# Redesigning a Helical Minibinder Against a PilZ Domain

The target is a PilZ domain-containing protein from Pseudomonadota; many PilZ domains bind the bacterial messenger cyclic di-GMP. The binder is a 94-residue helical minibinder. Every structure and every effect on binding described here is a model's reasonable guess, not a measurement.

Target sequence: MSTQDEYQERRKHQRFAAQRDGKPCIDILVAGKRITLNDLSIDGFSLPPDEALVEGETFDFEMRLIDGFGDRIRGQAIAVNEVNGLIGCQFVDLDPAQQRVLEEWLIVIVICGASVRLTPADAEAIVKGPSLI

Starting binder sequence: QLLSLDRAKYILEKYLKFLRYIIKIFPLDEDAEELIDGFKKFAGDFKGYSKEELKELIKANFKEFVKKVSEGDKSSRNFFNRLFDRFLKSVFKQ

In silico complex, binder last:
């Protein structure tokens, strides 16, 4: 396998703090516990440490907008690492309808966090773009 | 065929929360706030909604609202219409 293939497999999208107006805007239900999300991207999310999250194991989740209008995202994710005291998780086979809702949530986070007015198209480009780090 | 007063008030309150959510995303000029305030006054004066009548009232109000919030931008119009479709499904679900 070429070096380019390995590099492309490690490409990640930018993560955004799961906040709106400086307040948490998304929580997640995992193993019967409601946990506030730290950050979110197209590829995954991170959480505070929790003993129910085992690296390499798939788990079911339900995310919700704390301040929204009844939106939910349901699916499976896998805990993949721990960095800076947070557990990094990746979505596993998120269904296309759930993926669209995820993108819309991220668009809102980006628009609300911007110091200038962005259209949803501008925000979508940021959401779908590669991580700067 | 008529919704109870409590159910109609619940649906209307959910719709007003949805509009306030949209305004936080795209802060609107005073005309959009006047639309929200006008809808609240109109809905407060109307008694006896069927489910279909309330749904059509909300759709008509949002049609005017989305014109203002999108400001002629197709990306914004499409985005808000998608959010609205999910709102309708969540509130008028059986």
């Amino acid at each position: 396998m070429s070096t380019q293939d390995e590099y492309q497999e490690r490409r990640k999208h930018q993560r955004f703090a799961a906040q709106r107006d400086g307040k948490p805007c998304i929580d997640i239900l995992v193993a019967g516990k409601r946990i506030t999300l730290n950050d979110l991207s197209i590829d995954g999310f991170s959480l505070p440490p929790d003993e129910a999250l085992v690296e390499g194991e798939t788990f079911d989740f339900e995310m919700r907008l704390i301040d929204g209008f009844g939106d939910r995202i349901r699916g499976q994710a896998i805990a993949v690492n721990e960095v800076n005291g947070l557990i990094g998780c990746q979505f596993v086979d998120l269904d296309p309808a759930q993926q669209r809702v995820l993108e819309e949530w991220l668009i809102v986070i980006v628009i609300c966090g911007a110091s200038v007015r962005l259209t949803p198209a501008d925000a979508e480009a940021i959401v779908k773009g590669p991580s700067l780090i | 065929q008529l919704l109870s007063l409590d159910r109609a008030k619940y649906i209307l309150e959910k719709y007003l929360k949805f509009l306030r959510y949209i305004i936080k995303i795209f802060p609107l000029d005073e005309d959009a706030e006047e639309l929200i305030d006008g809808f609240k006054k109109f809905a407060g004066d109307f008694k006896g909604y069927s489910k279909e009548e309330l749904k059509e009232l909300i759709k008509a109000n949002f049609k005017e609202f989305v014109k203002k919030v999108s400001e002629g931008d197709k990306s914004s119009r499409n985005f808000f219409n998608r959010l609205f479709d999910r709102f309708l499904k969540s509130v008028f679900k059986q």

The site on the target combines a helix, running from Arg100 to Cys112, with two loops. One loop, Asp67 to Asp71, exposes Phe69 between charged and glycine residues. The other, Arg117 to Thr119, leads into Pro120. The site is therefore greasy in the middle, around Ile107, Val108 and Ile111, with charges around it: Arg20, Asp71, Arg100, Glu104 and Arg117. The binder meets it mainly with its first and fourth helices. Each trial below changes three binder residues in the running best, the strongest design by prediction so far.

## Trial 1: P27K/D73N/R86L

In the starting binder, Arg86 on helix 4 lies against the target's Asp71 and Val101 and forms salt bridges with Asp71 and Glu104. Loop residues Pro27 and Asp73 only graze the target, near Arg117 and near Thr119 and Pro120.

With all three substitutions, the modelled interface deteriorates greatly, and the starting design remains the running best. The model finds no placement it trusts, so new contacts cannot be read. A likely contributor is Leu86, which has no charge to offer the two target acids.

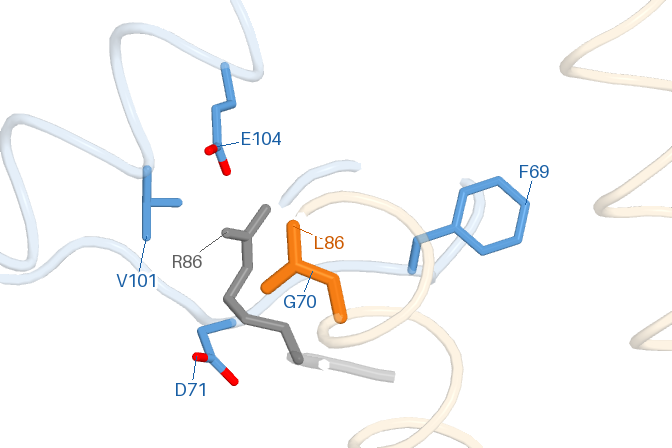
R86L beside the target's Asp71, Val101 and Glu104, with the old side chain in gray, the new one in orange and the target's residues in blue. Only one of the repeated predictions is pictured each time, with dashes for its possible hydrogen bonds; the text follows the consensus of the predictions, so the two can differ.

## Trial 2: Y21F/F26A/R82L

Tyr21 on helix 1 touches the target's Arg20, Leu65, Gly68 and Phe69. Phe26, in the loop after that helix, covers Ile111, Arg117 and Pro120. Arg82 on helix 4 pairs with Glu104, though it also sits near the like-charged Arg100.

The trio is predicted to bind far worse, so the running best stays. Phe21 keeps Arg20 and Phe69 and reaches Val108, but Ala26 has no lasting contact and Leu82 only brushes Glu104. Alanine is probably too small to fill the space of Phe26, although the loss of charge at 82 may matter as much.

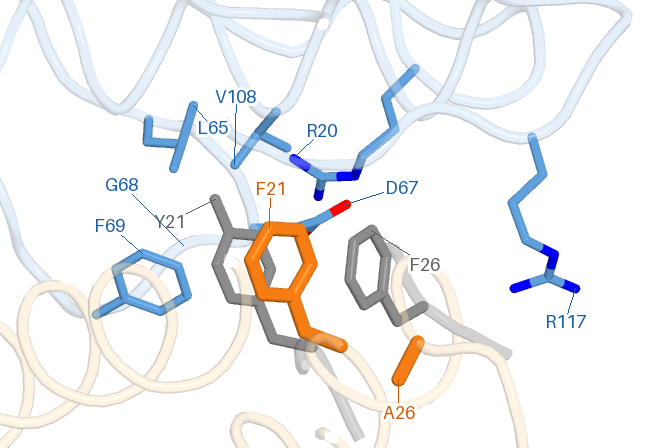
Y21F and F26A near the target's Arg20, Phe69, Val108 and Arg117.

## Trial 3: V69A/E71A/F79Q

Phe79 on helix 4 presses on the target's Glu104, Ile107, Val108 and Pro120. Glu71, in a loop, forms a salt bridge with Arg117, which Val69 on helix 3 just reaches.

Predicted affinity decreases sharply, and the substitutions are dropped. The predicted complex is too uncertain to show what the new residues touch. Polar Gln79 is probably a poor match for this greasy patch, but Ala71 also gives up a charge, and the trial cannot separate them.

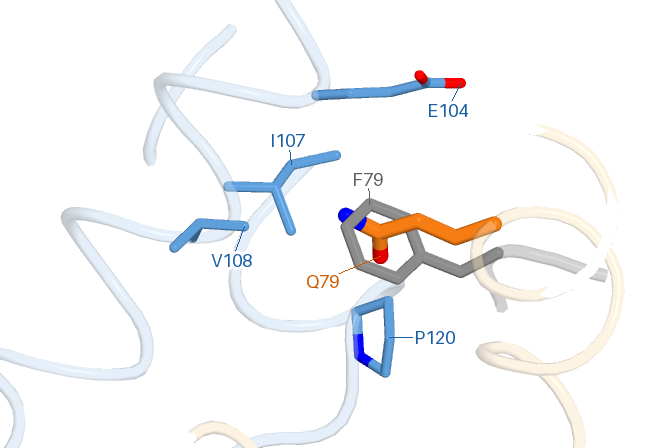
F79Q, laid onto the earlier design's pose, beside the target's Glu104, Ile107, Val108 and Pro120.

## Trial 4: Y21L/E71G/S75D

Here Tyr21 and Glu71 change again, from the contacts already described. Ser75, at the start of helix 4, uses its side chain to hydrogen-bond the backbone of the target's Ala121.

The combination is predicted to weaken binding, and the running best is unchanged. Leu21 keeps Arg20, Gly68 and Phe69 but loses Leu65, while Gly71 and Asp75 have no steady partner. New salt bridges from the binder's Lys17 to Asp67 and Lys24 to Asp21 do not make up for this. The lost charge pairing with Arg117 is one plausible cause.

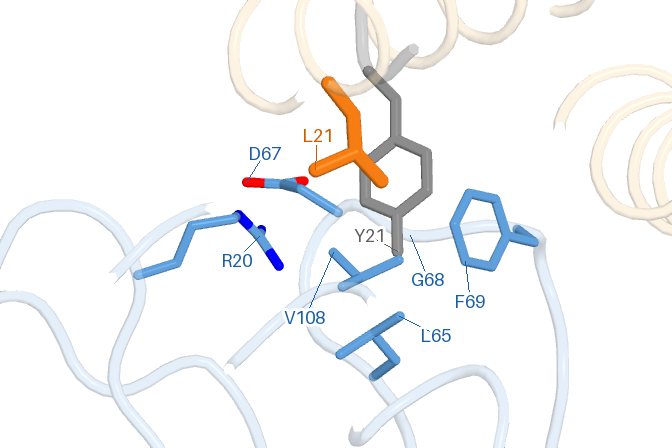
Y21L near the target's Arg20, Leu65, Gly68 and Phe69.

## Trial 5: K14Q/S75D/S76I

Lys14 on helix 1 has no steady target contact. Ser75 hydrogen-bonds the backbone of Ala121, and its neighbor Ser76 rests on Pro120.

This set is favored by the calculation, and all three substitutions carry forward in a new running best. Asp75 keeps the hydrogen bond and adds contact with Pro120 and Ala121. Ile76 stays on Pro120, where its larger greasy side chain probably fits better than serine. Gln14 still touches nothing, and the individual contributions remain unresolved.

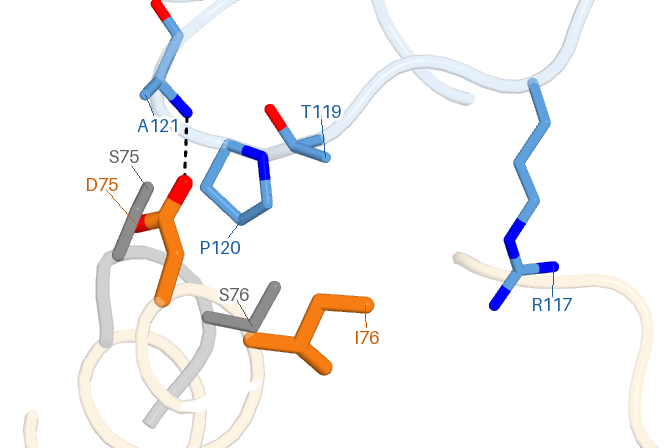
S75D and S76I beside the target's Pro120 and Ala121.

## Trial 6: F18S/K24R/R82Q

Phe18 on helix 1 lies on the target's Phe69. In the running best, Lys24 on the same helix pairs with Asp67, and Arg82 with Glu104.

The modelled interface suffers a large loss, and the substitutions are not kept. Ser18 still meets Phe69, and Arg24 retains Asp67 while coming close to the like-charged Arg20. Gln82 merely skims Glu104. Losing that salt bridge may explain part of the decline, as glutamine is uncharged.

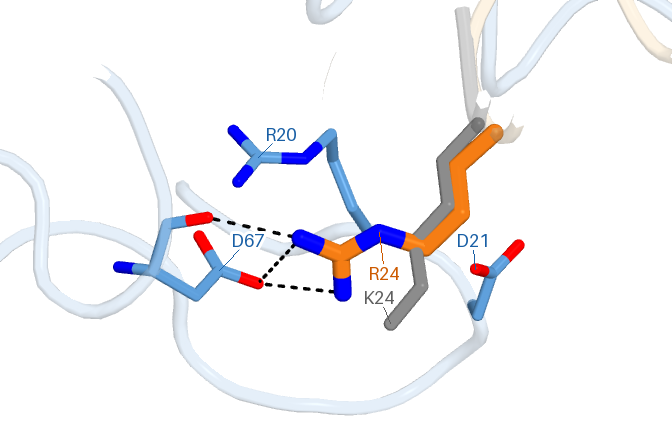
K24R near the target's Arg20 and Asp67.

## Trial 7: F26W/R86Y/F87Y

Phe26 covers Ile111, Arg117 and Pro120; Arg86 pairs with Asp71 and Glu104; and Phe87, next along helix 4, lies on Phe69.

Binding is predicted to be much worse, leaving the running best in place. Trp26 exchanges Pro120 for Leu118 and Thr119, and Tyr87 keeps Phe69. Tyr86 touches Gly70, Asp71 and Val101 but forms no salt bridge. Contact area alone may not replace the positive charge at 86.

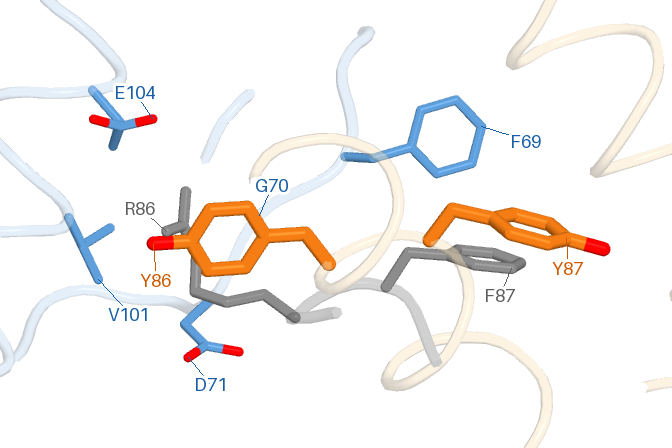
R86Y and F87Y around the target's Phe69, Asp71, Val101 and Glu104.

## Trial 8: K17R/R82G/R86Q

Lys17 on helix 1 comes just within reach of the target's Gly68. Arg82 and Arg86 hold their acidic partners.

The calculation strongly disfavors this set, and it is discarded. Arg17 gains contact with Phe69, but Gly82 is only marginally near Glu104, and Gln86 touches Gly70 alone. With both helix 4 arginines gone, the target's acids lose their charge partners there, a likely reason for the drop.

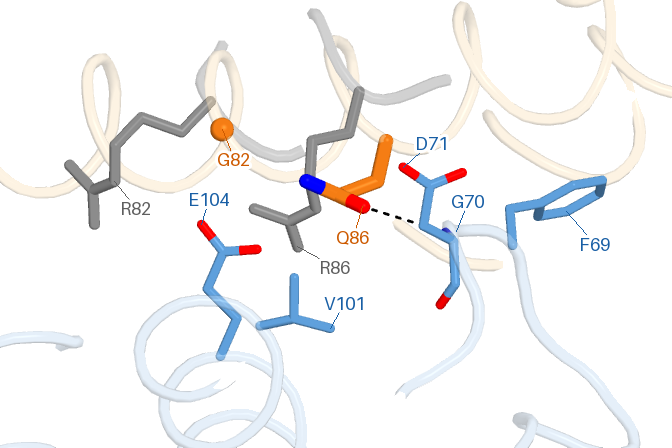
R82G and R86Q facing the target's Gly70, Asp71 and Glu104.

## Trial 9: K17Q/I76A/R86H

Lys17 again sits at the margin by Gly68, Ile76 rests on Pro120, and Arg86 bridges Asp71 and Glu104.

Predicted affinity falls a long way, so the running best stands. Gln17 has slight contact with Phe69, and Ala76 remains on Pro120. His86 hydrogen-bonds Glu104 but no longer meets Asp71 or Val101. The shorter side chain at 86 probably covers less of the site, though Asp75 also loses its contacts.

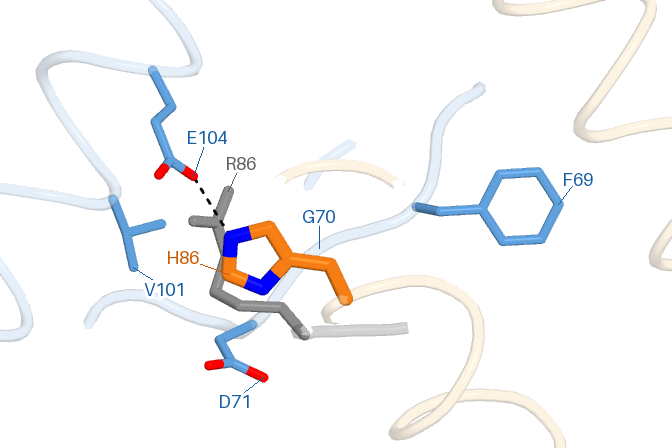
R86H near the target's Asp71, Val101 and Glu104.

## Trial 10: F26N/P27D/D73Y

Phe26 makes the broad loop contact with Ile111, Arg117 and Pro120. Pro27 and Asp73 lie at the edge, by Arg117 and Thr119.

The trio is predicted to bind worse, and none of it is retained. Asn26 is left with a faint touch on Arg117, while Asp27 and Tyr73 find no stable partner. Small, polar asparagine likely gives up the greasy contact that phenylalanine supplied.

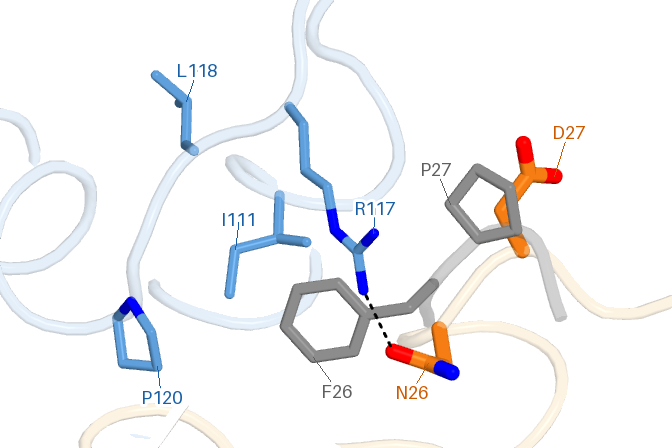
F26N and P27D near the target's Ile111, Arg117 and Pro120.

## Trial 11: F18W/F26M/L83R

Phe18 lies on Phe69, Phe26 covers the Ile111 and Pro120 side of the site, and Leu83 on helix 4 rests against Glu104.

The modelled interface deteriorates severely, and the running best does not change. Its arrangement cannot be trusted, so the fate of each contact is unknown. No single substitution can be blamed.

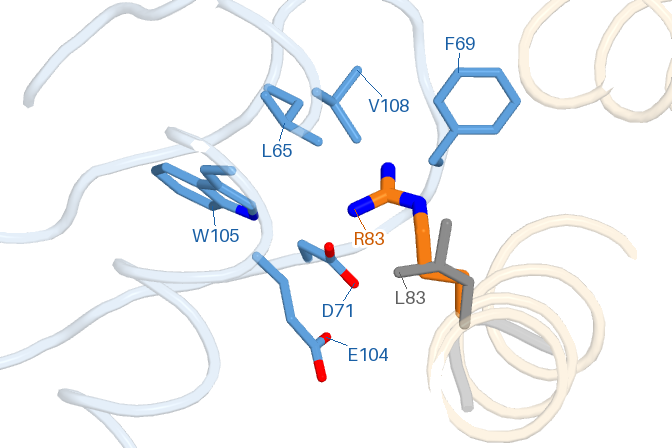
L83R in the neighborhood of the target's Glu104.

## Trial 12: K24L/P27I/D75K

Lys24 pairs with Asp67, Pro27 is at the fringe by Arg117, and Asp75 touches Pro120 and Ala121 while hydrogen-bonding the latter's backbone.

Binding is predicted to weaken greatly, and the three are set aside. Leu24 moves onto Arg20, while Ile27 and Lys75 hold nothing steadily. Leucine cannot replace lysine's charge pairing with Asp67, a probable part of the loss.

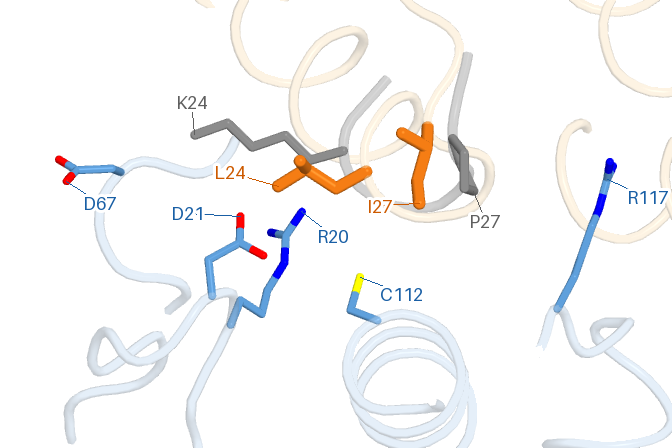
K24L and P27I near the target's Arg20, Asp67 and Arg117.

## Trial 13: I25W/D75W/L83F

Ile25 on helix 1 fits against Val108 and Ile111. Asp75 meets Pro120 and Ala121, and Leu83 meets Glu104.

The result is a steep predicted loss, and the running best holds. The whole binder shifts: Trp25 now touches Arg20, Leu65, Val108 and Cys112; Trp75 lands on Glu104, Ile107, Val108 and Pro120; Phe83 reaches Leu65 and Asp71. The added aromatic bulk may not fit the original arrangement.

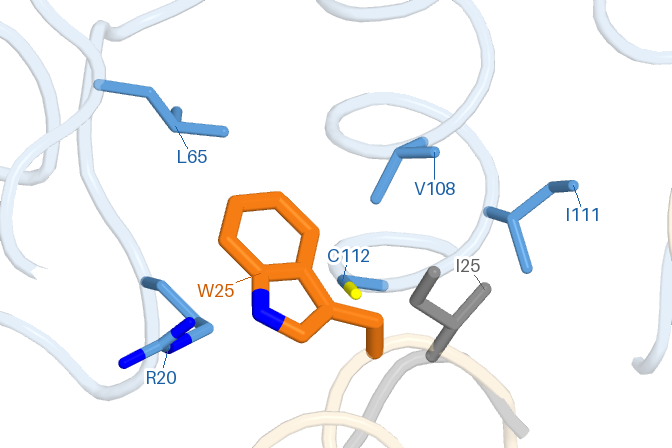
I25W near the target's Val108, Ile111 and Cys112.

## Trial 14: L2I/P27K/I76T

Leu2, near the start of the chain, touches nothing on the target. Pro27 grazes Arg117, and Ile76 rests on Pro120.

The set is heavily disfavored by the calculation and goes no further. Yet Lys27 gains hydrogen bonds: its side chain to the backbone of Ile111 and Cys112, its own backbone to Arg117. Thr76 keeps Pro120, and Ile2 stays idle. The contacts do not clearly explain so large a drop.

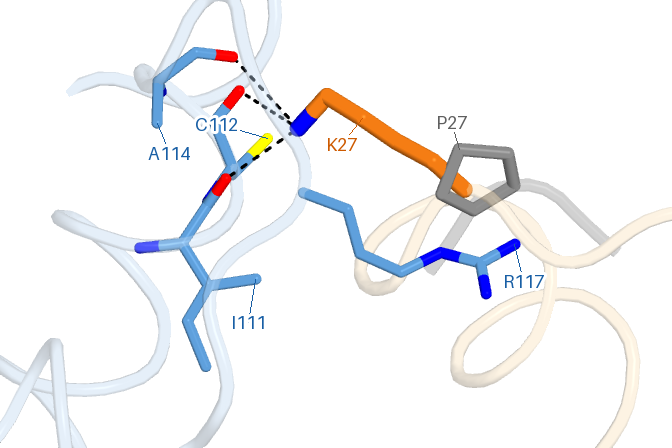
P27K beside the target's Ile111, Cys112 and Arg117.

## Trial 15: Y21F/K68L/D73N

In the running best, Tyr21 touches Arg20, Leu65, Gly68, Phe69 and Val108. Lys68 on helix 3 has no target contact, and Asp73 is barely in range of Thr119.

Predicted affinity is essentially unchanged, so the running best keeps its original residues. Phe21 loses only Leu65, and the other two positions behave as before. The aromatic ring probably matters more at 21 than the hydroxyl.

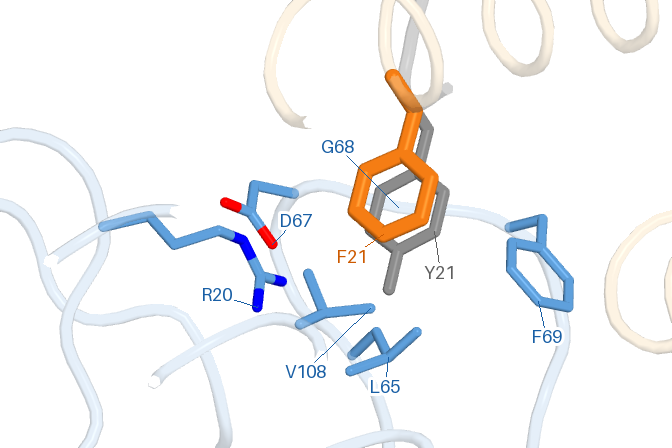
Y21F among the target's Arg20, Leu65, Phe69 and Val108.

## Trial 16: F18I/I76M/R82E

Phe18 and Ile76 rest on Phe69 and Pro120, and Arg82 pairs with Glu104.

The modelled interface worsens, and the substitutions are left behind. Ile18 stays on Phe69, while Met76 makes only light contact with Arg117 and Pro120. Glu82 forms a salt bridge with Arg100 but now sits near like-charged Glu104, a likely penalty.

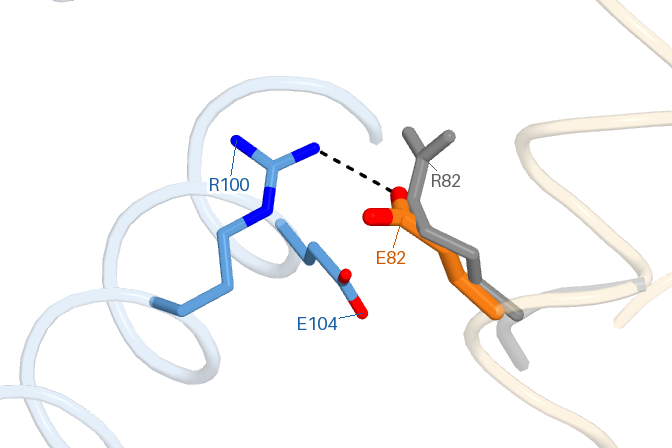
R82E between the target's Arg100 and Glu104.

## Trial 17: R82P/L83S/R86M

These three helix 4 residues all face the target: Arg82 and Leu83 at Glu104, Arg86 at Asp71, Val101 and Glu104.

Predicted binding drops drastically, and the running best remains. The model cannot settle on a reliable complex. Proline commonly disrupts helices, so Pro82 may disturb the segment, but two charges and a greasy side chain vanish as well.

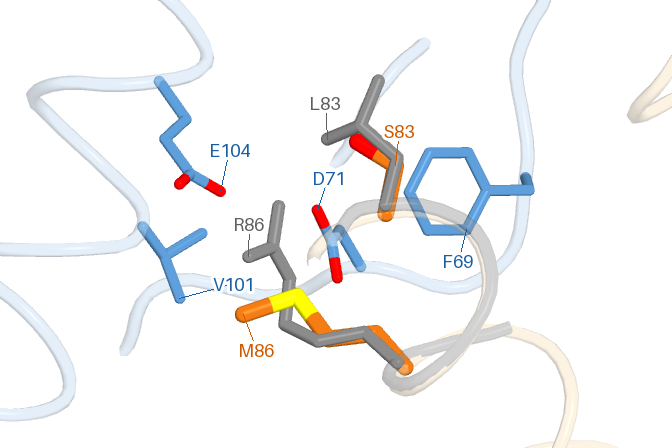
L83S and R86M, laid onto the earlier design's pose, near the target's Asp71, Val101 and Glu104.

## Trial 18: F26Y/N78E/S90V

Phe26 covers Ile111, Arg117 and Pro120. Asn78 and Ser90, both on helix 4, have no steady target contact.

The trio is predicted to strengthen binding, and all three join the running best. Tyr26 keeps Ile111 and Arg117, gives up Pro120, and hydrogen-bonds the backbone of Leu118 through its side chain. Val90 now touches Phe69 and Asp71, and Gln14 hydrogen-bonds the backbone of Gly70. Asp75 loses its contacts, and Glu78 makes none. The new polar and greasy contacts plausibly outweigh those losses, but their shares are unknown.

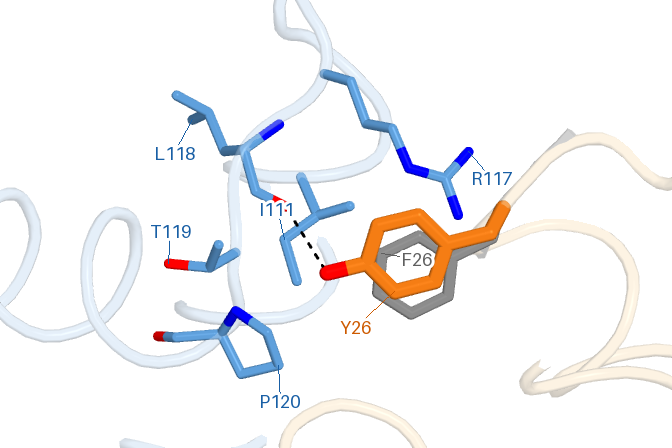
F26Y near the target's Ile111, Arg117, Leu118 and Pro120.

## The overall best design

The overall best is the starting binder with K14Q/S75D/S76I and F26Y/N78E/S90V. It is predicted to bind far better than the start.

Final binder sequence: QLLSLDRAKYILEQYLKFLRYIIKIYPLDEDAEELIDGFKKFAGDFKGYSKEELKELIKANFKEFVKKVSEGDKDIREFFNRLFDRFLKVVFKQ

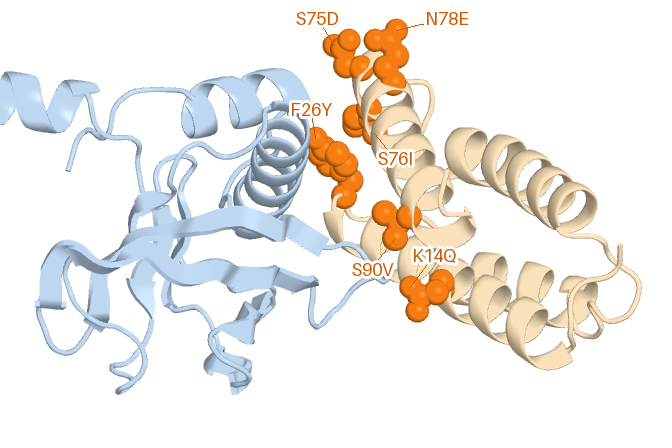
The whole final complex, with the target in pale blue, the binder in pale orange and the side chains that differ from the start as orange spheres.

## What this target wants from a binder

The predictions favor arginine at binder positions 82 and 86, facing the acids Glu104 and Asp71. Every replacement tried at either position came in a losing set, including neutral, greasy and, at 82, acidic ones. Other edits were always present, so the evidence is consistent rather than isolated.

Position 26 favors a large aromatic side chain that can also hydrogen-bond: tyrosine came with a gain, while alanine, asparagine, methionine and even tryptophan came with losses. Position 21 also seems to want an aromatic ring, with phenylalanine tolerated in one set. Phenylalanine at 18, 79 and 87 suits the greasy surface around Phe69, Val108 and Pro120, and Ile25 and Leu83 complete it. Changes at these positions appeared only in losing sets.

Lys24 is best kept near Asp67. Valine at 90 and isoleucine at 76 belong to improved sets, though neither was tested alone. Asp75 is less certain, since its contacts vanish in the final model. What to avoid is removing the helix 4 charges, shrinking the aromatics, or putting proline within that helix. A new hydrogen bond is no guarantee either: Lys27 gained several in a set that was predicted to bind far worse.